Interviewer: What is the target, and where does the binder sit?

Designer: It is the sulfur carrier subunit of molybdopterin synthase from Corynebacterium. The binder, an antibody Fv, is modelled across a largely hydrophobic patch of strands, the neighbouring helices and the C-terminal tail. All structures and binding changes here are computational predictions, not observations.

Interviewer: The target sequence is: MTEPSTTTGHTAPTATRTATLTFFASAAEAAGQPRTDVVVHDGDTYRDVLRRSAEGNDRLARIVDGSAVFAAGELVRDLDRPATVDQIDVLPPFAGG

The starting design is: VH: QVQLVQSGAEVKKPGSSVKVSCKASGYTSTYYAINWVRQAPGQGLEYLGIIAVYYGYTNYNEKFKGRVTITADKSTSTAYMELSSLRSEDTAVYYCARTSLFYEEIPRLGEVWGQGTMVTVSS VL: DVVMTQSPLSLPVTLGQPASISCRSSQSLVDLLDKNQLYWFQQRPGQSPRRLIYQASNRDSGVPDRFSGSGSGTDFTLKISRVEAEDVGVYYCMQGVRAPKTFGQGTKLEIK

Folding the sequences together gives this model.
């Protein structure tokens, strides 16, 4: 029997998945940078990842809450689905700046 | 330098539709938006809506929602505005204008406007 | 919609003299980042609009330093320190804080 499991998860380090968030316009200004990496836990939704990206930053949290979200270039219509894509773009409302 | 070149003037009958094009030329970032603004003869400026070209993502002035459709073809760097159910009060010059989606790009790219497209609606 | 009110609507000015245009909004233009989302555009006769000032007080690239913007909240001013012949045209303020973006009525600047 090959040893698939002793290298895959028996004592494996905590698996760290990351998503790269690209913020546009006022979201980037509120974040202080155009991109950030966010830890993604198993079972996280896009909403969970977005909320984590704005922890401790009330201005960013409010902007993100009103933003359109794209996963690998495609609009996320339901933020409560699992976050399976690691490239997430955040586009704030046009009229709000 | 980026330029926006719009399609030519149009004369339309009431109840018909018009589709105006706006082609970006020069080198550009892929992350920009095209705004549509109109100006009736002798009047001020009125905002119609916007499209984020890369994403095809739009927002419309509610006054025109239902009559205006904004689209883009990113392979040709061209945005389109279609206005349906035309009325005589839709007679105007229609402008497209570019907005960068980066908060740091405003000073470098500046806002760029197309030359305008006259649309005349008459019986 | 946010209502933008300009005054004066007609502004005859002697060449070389200063000009001042007022813009008032029906609600605050301060956004969540404490930026005044107020913009000034110039439209010369027969031309497309051109942005002069963004976020109340910042000049766009290539805009002469005789143009300046000021104000905050609901009360904003565009000033031209010395009017030149090329400044003839209509000036618009615009708000970018709430959808839809809305413009003032325009101020026609003429050399008398």
């Amino acid at each position: 029997m090959t040893e698939p499991s002793t290298t895959t998860g028996h004592t494996a380090p905590t698996a760290t998945r990351t998503a790269t968030l690209t913020f546009f316009a006022s979201a980037a200004e509120a974040a202080g940078q155009p991109r950030t990496d966010v830890v993604v836990h198993d079972g996280d939704t896009y909403r969970d990842v977005l909320r984590r990206s704005a922890e401790g930053n009330d201005r960013l949290a409010r902007i993100v809450d009103g933003s359109a979200v794209f996963a690998a270039g495609e609009l996320v219509r339901d933020l409560d689905r699992p976050a399976t894509v690691d490239q997430i773009d955040v586009l704030p409302p046009f009229a709000g700046g | 330098q980026v330029q926006l070149v719009q399609s030519g003037a149009e004369v339309k009958k009431p109840g018909s539709s018009v589709k105006v094009s706006c082609k970006a030329s020069g080198y550009t970032s892929t992350y920009y938006a095209i705004n549509w603004v109109r100006q009736a003869p002798g009047q001020g400026l009125e905002y119609l809506g916007i499209i984020a070209v890369y994403y095809g993502y739009t927002n419309y002035n509610e006054k025109f929602k239902g009559r205006v459709t904004i689209t883009a073809d990113k392979s040709t760097s061209t945005a389109y505005m279609e206005l349906s159910s035309l009325r005589s009060e839709d007679t105007a010059v229609y402008y497209c204008a570019r907005t960068s989606l980066f908060y740091e790009e405003i000073p470098r790219l500046g806002e760029v406007w197309g030359q305008g497209t006259m649309v005349t609606v008459s019986s | 919609d946010v209502v933008m009110t300009q005054s004066p609507l007609s502004l005859p000015v002697t060449l070389g003299q200063p000009a001042s245009i007022s813009c008032r909004s029906s609600q605050s233009l301060v956004d969540l980042l404490d930026k005044n989302q107020l913009y000034w555009f110039q439209q010369r006769p027969g031309q497309s609009p051109r942005r002069l000032i963004y976020q109340a007080s910042n000049r766009d690239s290539g805009v002469p330093d005789r143009f300046s913007g000021s104000g905050s909240g609901t009360d904003f001013t565009l000033k031209i320190s010395r009017v030149e012949a090329e400044d003839v045209g209509v000036y618009y303020c615009m708000q970018g804080v709430r959808a839809p973006k809305t413009f003032g009525q325009g101020t026609k600047l003429e050399i008398k």

How do we name residues?

Designer: H: marks the binder's heavy chain, L: its light chain, and target residues have no prefix. Numbering is sequential along each chain, with no antibody scheme. Each mutant is built on and compared with the best so far, the working design.

Interviewer: Sum up the predicted binding consequence of H:F102G/L:D34G.

Designer: A large decline. H:F102 in CDR-H3 rests against F24, and L:D34 in CDR-L1 forms a salt bridge with R59. Glycine removes both side chains and can loosen the loops. No reliable pose emerges, and neither edit can be blamed alone.

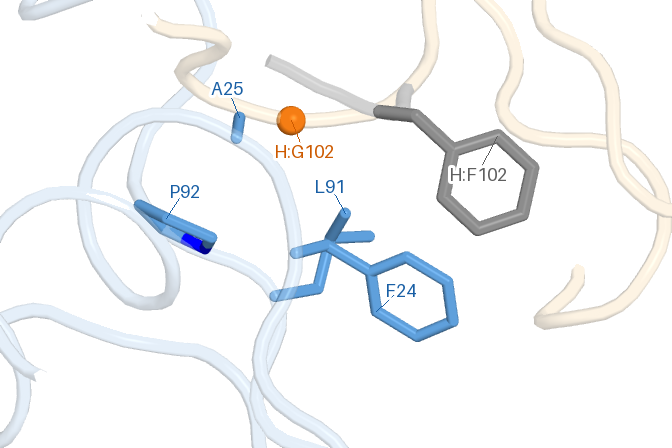
H:F102G is laid onto the earlier design's pose near F24, A25, L91 and P92, with the old side chain gray, the new orange and target residues blue. Here and below, any dashes link polar atoms that lie close in one sampled model; some don't hold up in repeat predictions, and the text doesn't count them.

Interviewer: Is H:E111R predicted to bind worse than the working design?

Designer: No, better, and it becomes the working design. This CDR-H3 glutamate has no lasting target contact, whereas arginine lies against G97 and hydrogen bonds to its backbone. G97 ends the target chain, so a long, positive side chain plausibly suits it better than an acidic one.

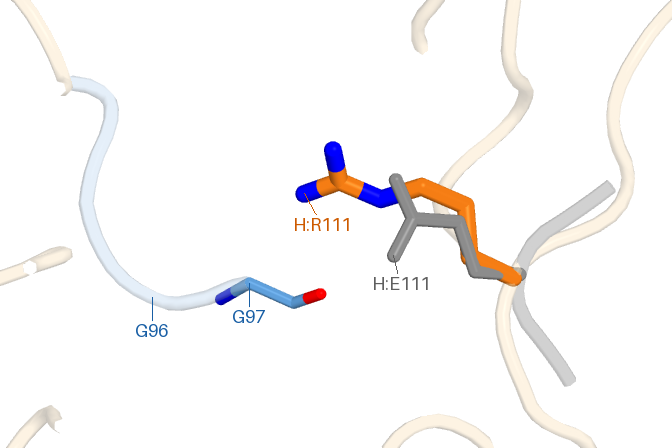
H:E111R is shown with target G96 and G97.

Interviewer: Which way does computed affinity move with H:Y57M/L:D34G?

Designer: Steeply downward. H:Y57 in CDR-H2 covers A68, F70, L75 and F94; methionine trades L75 for L91 and lacks the flat ring. The glycine gives up the R59 salt bridge, and nearby L:L32 loses R62. Either edit could be costly.

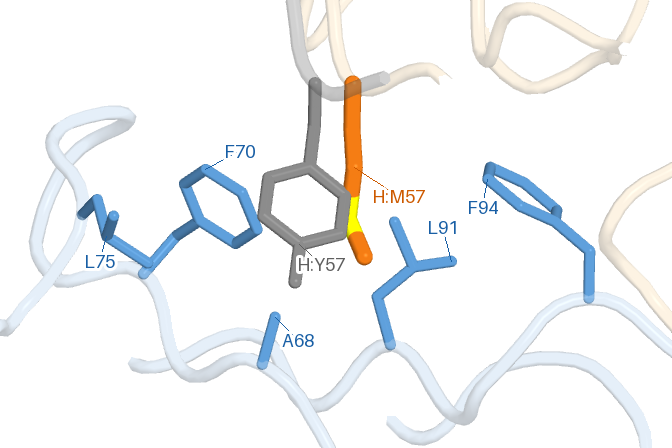
H:Y57M is shown with A68, F70, L75, L91 and F94.

Interviewer: What is expected of binding with H:Y103K?

Designer: Decline. In the working design, this CDR-H3 tyrosine leans on A25 and E29. Lysine meets D65 instead, with the binder in a different pose. Its charge may favor another arrangement, so the effect goes beyond one local contact.

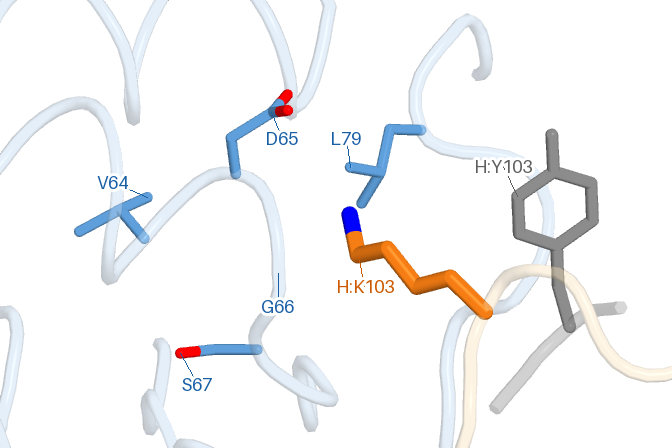
H:Y103K is shown near V64, D65, G66, S67 and L79, with the old binder laid onto the new pose.

Interviewer: Does H:I50W/H:Y55K bind worse in the prediction?

Designer: Yes, far worse. Both sit in CDR-H2, where H:I50 touches F94, while H:Y55 contacts F24, F70 and G73 and hydrogen bonds to D89. Tryptophan may crowd F94, and lysine removes an aromatic face, but the mutant's placement is too uncertain to say.

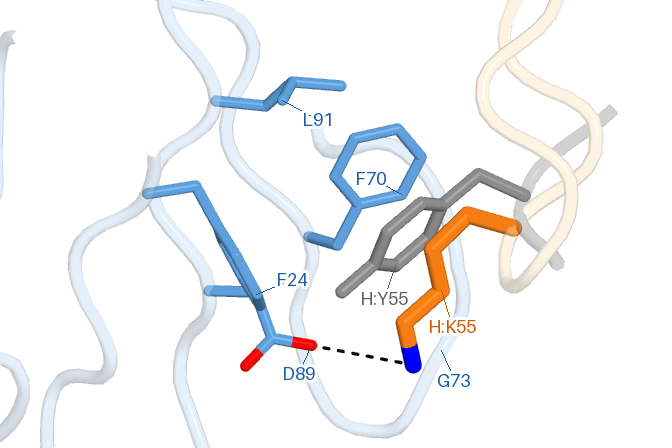
H:Y55K is shown with F24, F70, G73, D89 and L91.

Interviewer: Where does modelled affinity go with H:N59M/H:R111N?

Designer: Down, by a lot. Methionine at H:59 in CDR-H2 touches F94, as the original asparagine does. The shorter side chain at H:111 loses both the packing and the hydrogen bond with G97. That loss is a plausible cause, though the methionine may contribute.

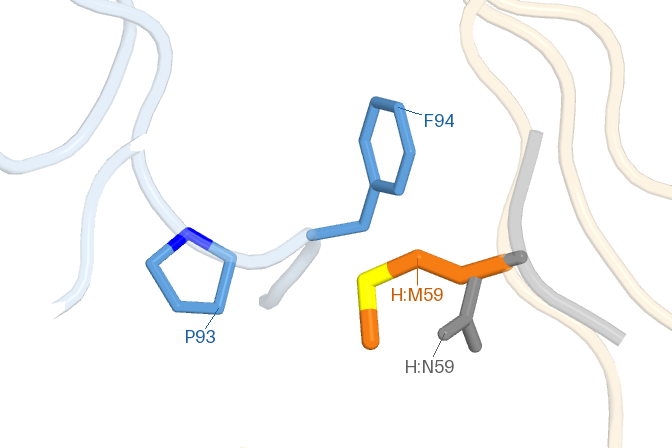
H:N59M is shown with P93 and F94.

Interviewer: Briefly, what is the binding forecast for H:Y31D/H:Y103N?

Designer: A large decline. H:Y31 in CDR-H1 sits against F24, and H:Y103 against A25 and E29. Both rings give way to small polar groups, and the binder has no dependable placement. A charge beside the hydrophobic F24 may be unfavorable, but this pair doesn't isolate it.

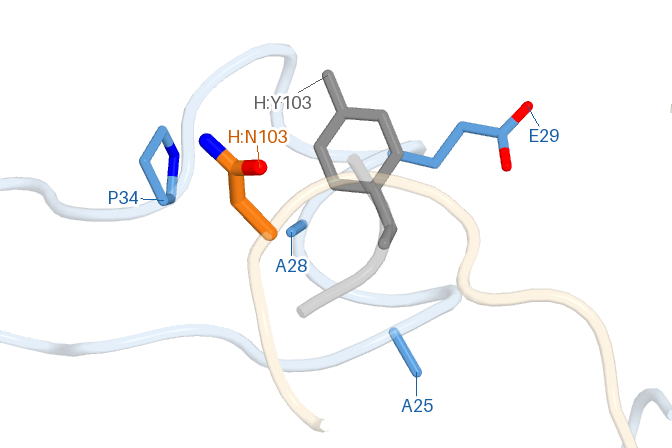
H:Y103N is laid onto the earlier design's pose near A25, A28, E29 and P34.

Interviewer: Is H:Y103A expected to weaken binding?

Designer: No, the two are comparable, and the working design stays. Alanine keeps A25 but loses E29. Elsewhere, L:K101 gains a hydrogen bond to the F94 backbone, while L:Y39 loses target G96. The ring at H:103 appears dispensable.

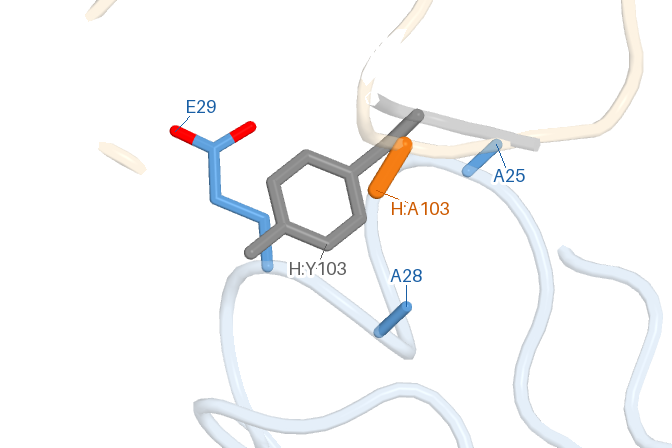
H:Y103A is shown with A25, A28 and E29.

Interviewer: Which direction does predicted affinity take with H:A52L?

Designer: Sharply downward. This CDR-H2 position touches F94 with either side chain, but its neighbours change: H:Y55 trades F24 for L91, H:Y57 loses A68, and H:N59 loses F94. Leucine seems too bulky for a space that alanine already fills, so extra hydrophobic surface disturbs the surrounding fit.

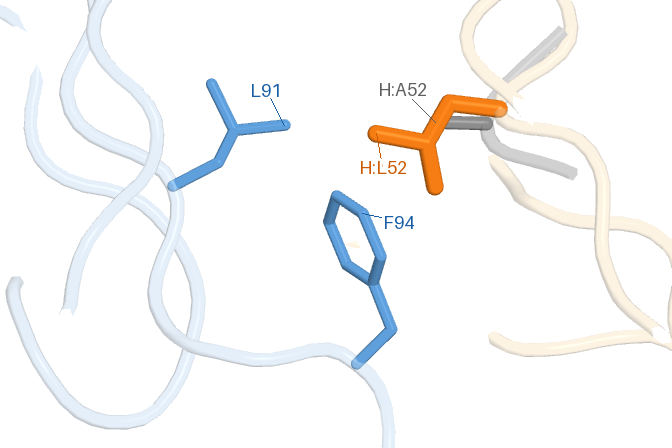
H:A52L is shown with L91 and F94.

Interviewer: Sum up the computed effect of L:L33H on binding.

Designer: A large decline. This CDR-L1 leucine nestles among S26, E29, A30, R59 and I63 on the helices. Histidine keeps the last four and hydrogen bonds to the S26 backbone. Presumably that bond doesn't repay placing a polar ring against A30 and I63.

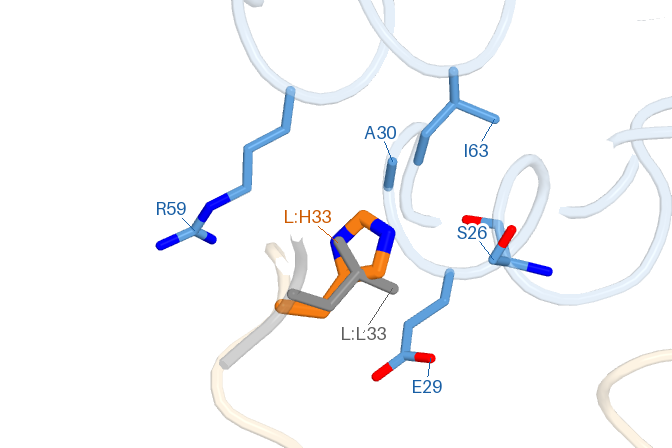
L:L33H is shown with S26, E29, A30, R59 and I63.

Interviewer: Is H:I50P/L:G96S modelled as a weaker binder?

Designer: Yes, much weaker. Proline loses the isoleucine's contact with F94. L:G96 in CDR-L3 shares a backbone hydrogen bond with target G96; serine lacks it and only grazes F94, G96 and G97. Both edits restrict backbone shape and remove a hold on the tail, so either may be responsible.

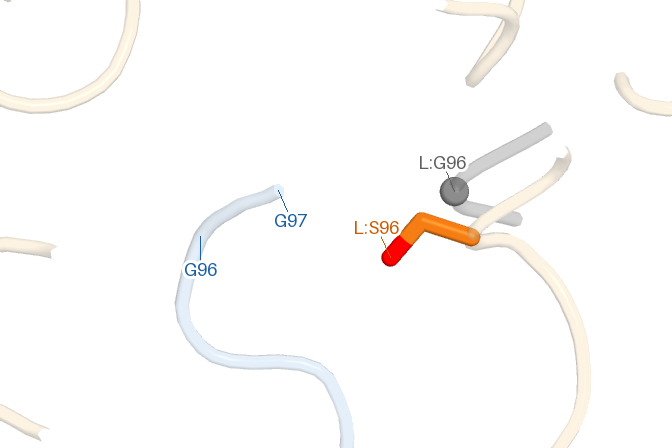
L:G96S is shown with target G96 and G97.

Interviewer: Which way does expected affinity move with H:Y103I?

Designer: Nowhere much, so tyrosine stays. Isoleucine only brushes A25, A28 and E29, replacing firmer contacts with A25 and E29. As with alanine, this suggests that packing here contributes little.

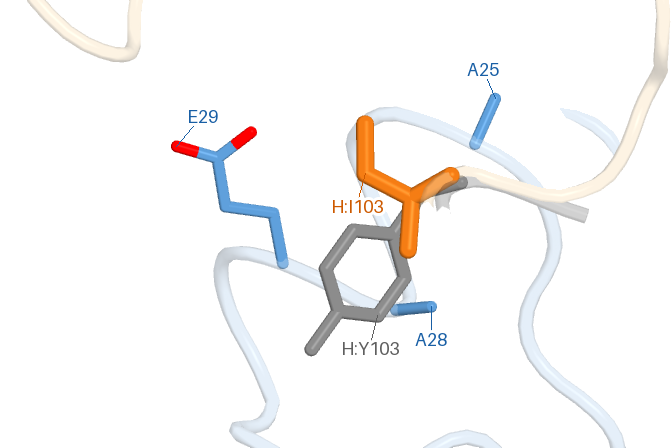
H:Y103I is shown with A25, A28 and E29.

Interviewer: What binding change is predicted for H:S100H/H:R111F?

Designer: Negligible, and neither edit is kept. H:100 in CDR-H3 makes no stable target contact either way. Phenylalanine at H:111 still lies against G97 without the hydrogen bond, and L:L33 loses R59. Reaching G97 may matter more than charge, although the histidine could mask a cost.

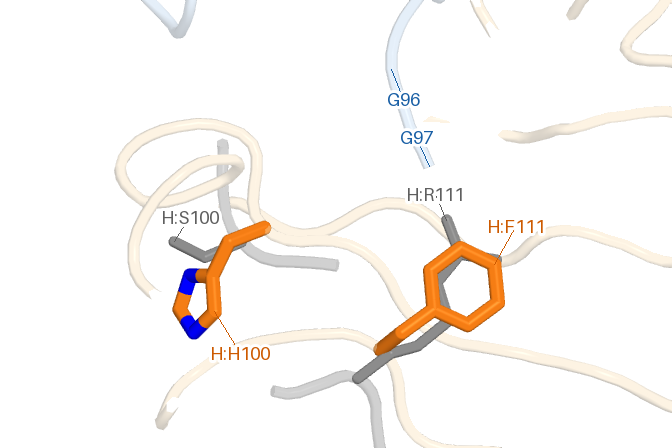
H:S100H/H:R111F is shown with target G96 and G97.

Interviewer: Is H:T30R/H:P107K computed to bind worse than the working design?

Designer: No, better, and both edits join H:E111R in the working design. Neither H:30 in CDR-H1 nor H:107 in CDR-H3 holds a target contact before or after, so contacts don't explain it. Added positive charge might suit this acidic target, or removing proline might relax the loop; both are guesses.

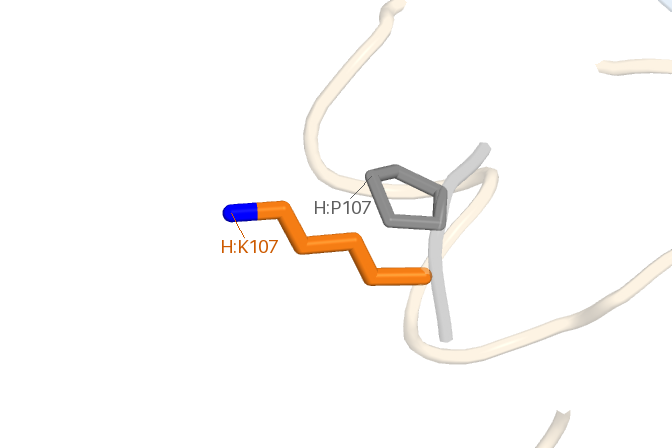
H:P107K is shown with no target residue near enough to draw.

Interviewer: Where does predicted affinity head with L:G96Q?

Designer: Downward. Glutamine touches F94 and G97 but loses the backbone hydrogen bond to target G96. L:Y39 also lets go of G96 and G97, and L:K101 stops packing against A95, although H:Y103 gains packing and a hydrogen bond with E29. Glycine probably leaves room for the tail to settle closely.

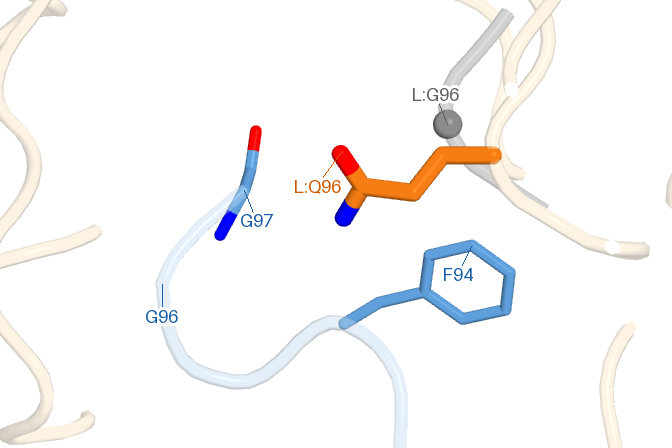
L:G96Q is shown with target F94, G96 and G97.

Interviewer: Give the short verdict on modelled binding for H:Y31V/H:I50F.

Designer: A large decline. Valine still touches F24, but phenylalanine at H:50 loses F94 and merely skims P93. H:A52, H:Y57 and H:N59 all lose F94 too, while H:Y103 picks up E29. The larger ring may displace F94, though valine's share is unresolved.

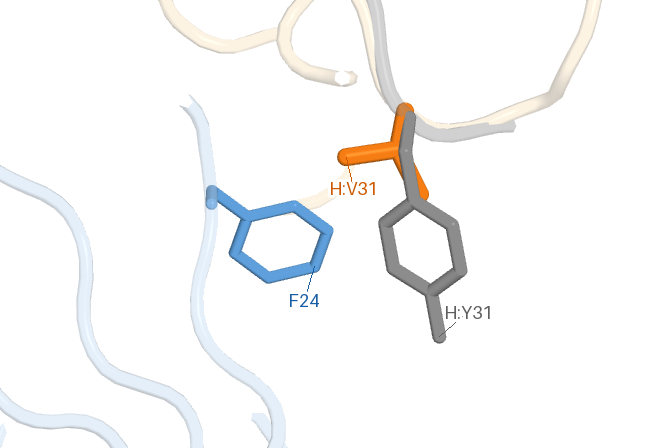
H:Y31V is shown with F24.

Interviewer: Is H:I50F/H:R111L predicted to bind less well?

Designer: Yes, worse. Phenylalanine only grazes P93 and A95, and the same four CDR-H2 positions lose F94. Leucine scarcely reaches G97 and lacks arginine's hydrogen bond. New contacts, L:A99 with F94 and H:Y103 with E29, apparently don't compensate. The repeated loss around F94 points toward H:I50F, though it never appears alone.

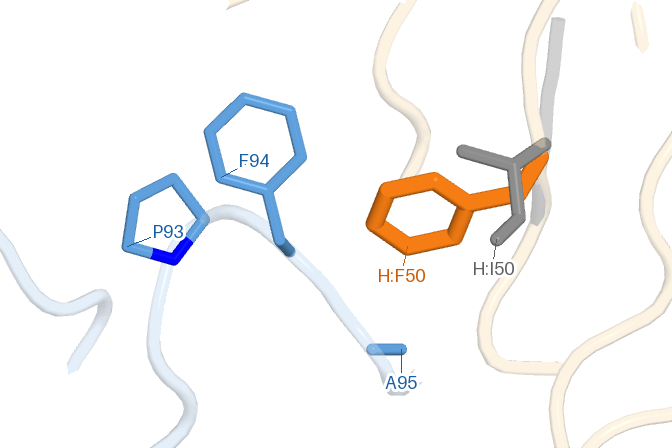
H:I50F is shown with P93, F94 and A95.

Interviewer: Which design comes out best overall?

Designer: The one carrying H:T30R/H:P107K/H:E111R. It is predicted to bind far better than the start, with a confidently modelled interface.

Its sequence is: VH: QVQLVQSGAEVKKPGSSVKVSCKASGYTSRYYAINWVRQAPGQGLEYLGIIAVYYGYTNYNEKFKGRVTITADKSTSTAYMELSSLRSEDTAVYYCARTSLFYEEIKRLGRVWGQGTMVTVSS VL: DVVMTQSPLSLPVTLGQPASISCRSSQSLVDLLDKNQLYWFQQRPGQSPRRLIYQASNRDSGVPDRFSGSGSGTDFTLKISRVEAEDVGVYYCMQGVRAPKTFGQGTKLEIK

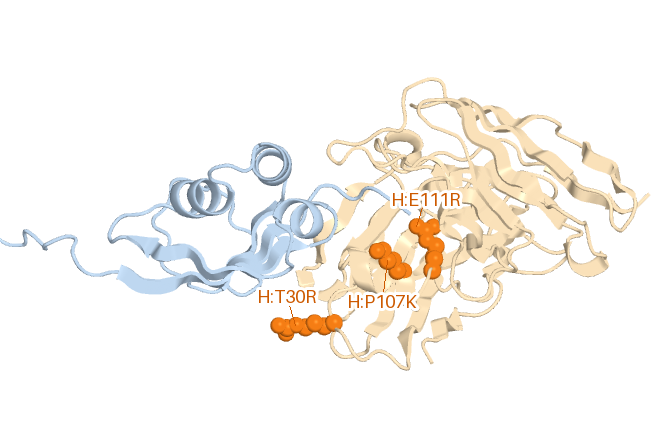
The whole final complex is shown with the target pale blue, the binder pale orange and side chains that differ from the start as orange spheres.

Interviewer: What does this target want from a binder?

Designer: The predictions favor a snug pocket for F94, made by H:I50, H:A52, H:Y57 and H:N59, with H:52 kept small. They favor keeping the aromatics H:Y31, H:Y55 and H:F102 around F24, though that evidence comes from paired edits. On the helices, they favor hydrophobic leucine at L:33 and, less certainly, the acidic L:D34 opposite R59.

At the tail, they favor glycine at L:96 for backbone pairing and a side chain at H:111 that reaches G97, with arginine best supported. H:R30 and H:K107 help as a pair, without steady target contact. H:103 tolerates alanine or isoleucine but fares worse with lysine. Above all, the predictions argue against crowding F94 or the terminal glycines, and against trading a good hydrophobic fit for a single hydrogen bond.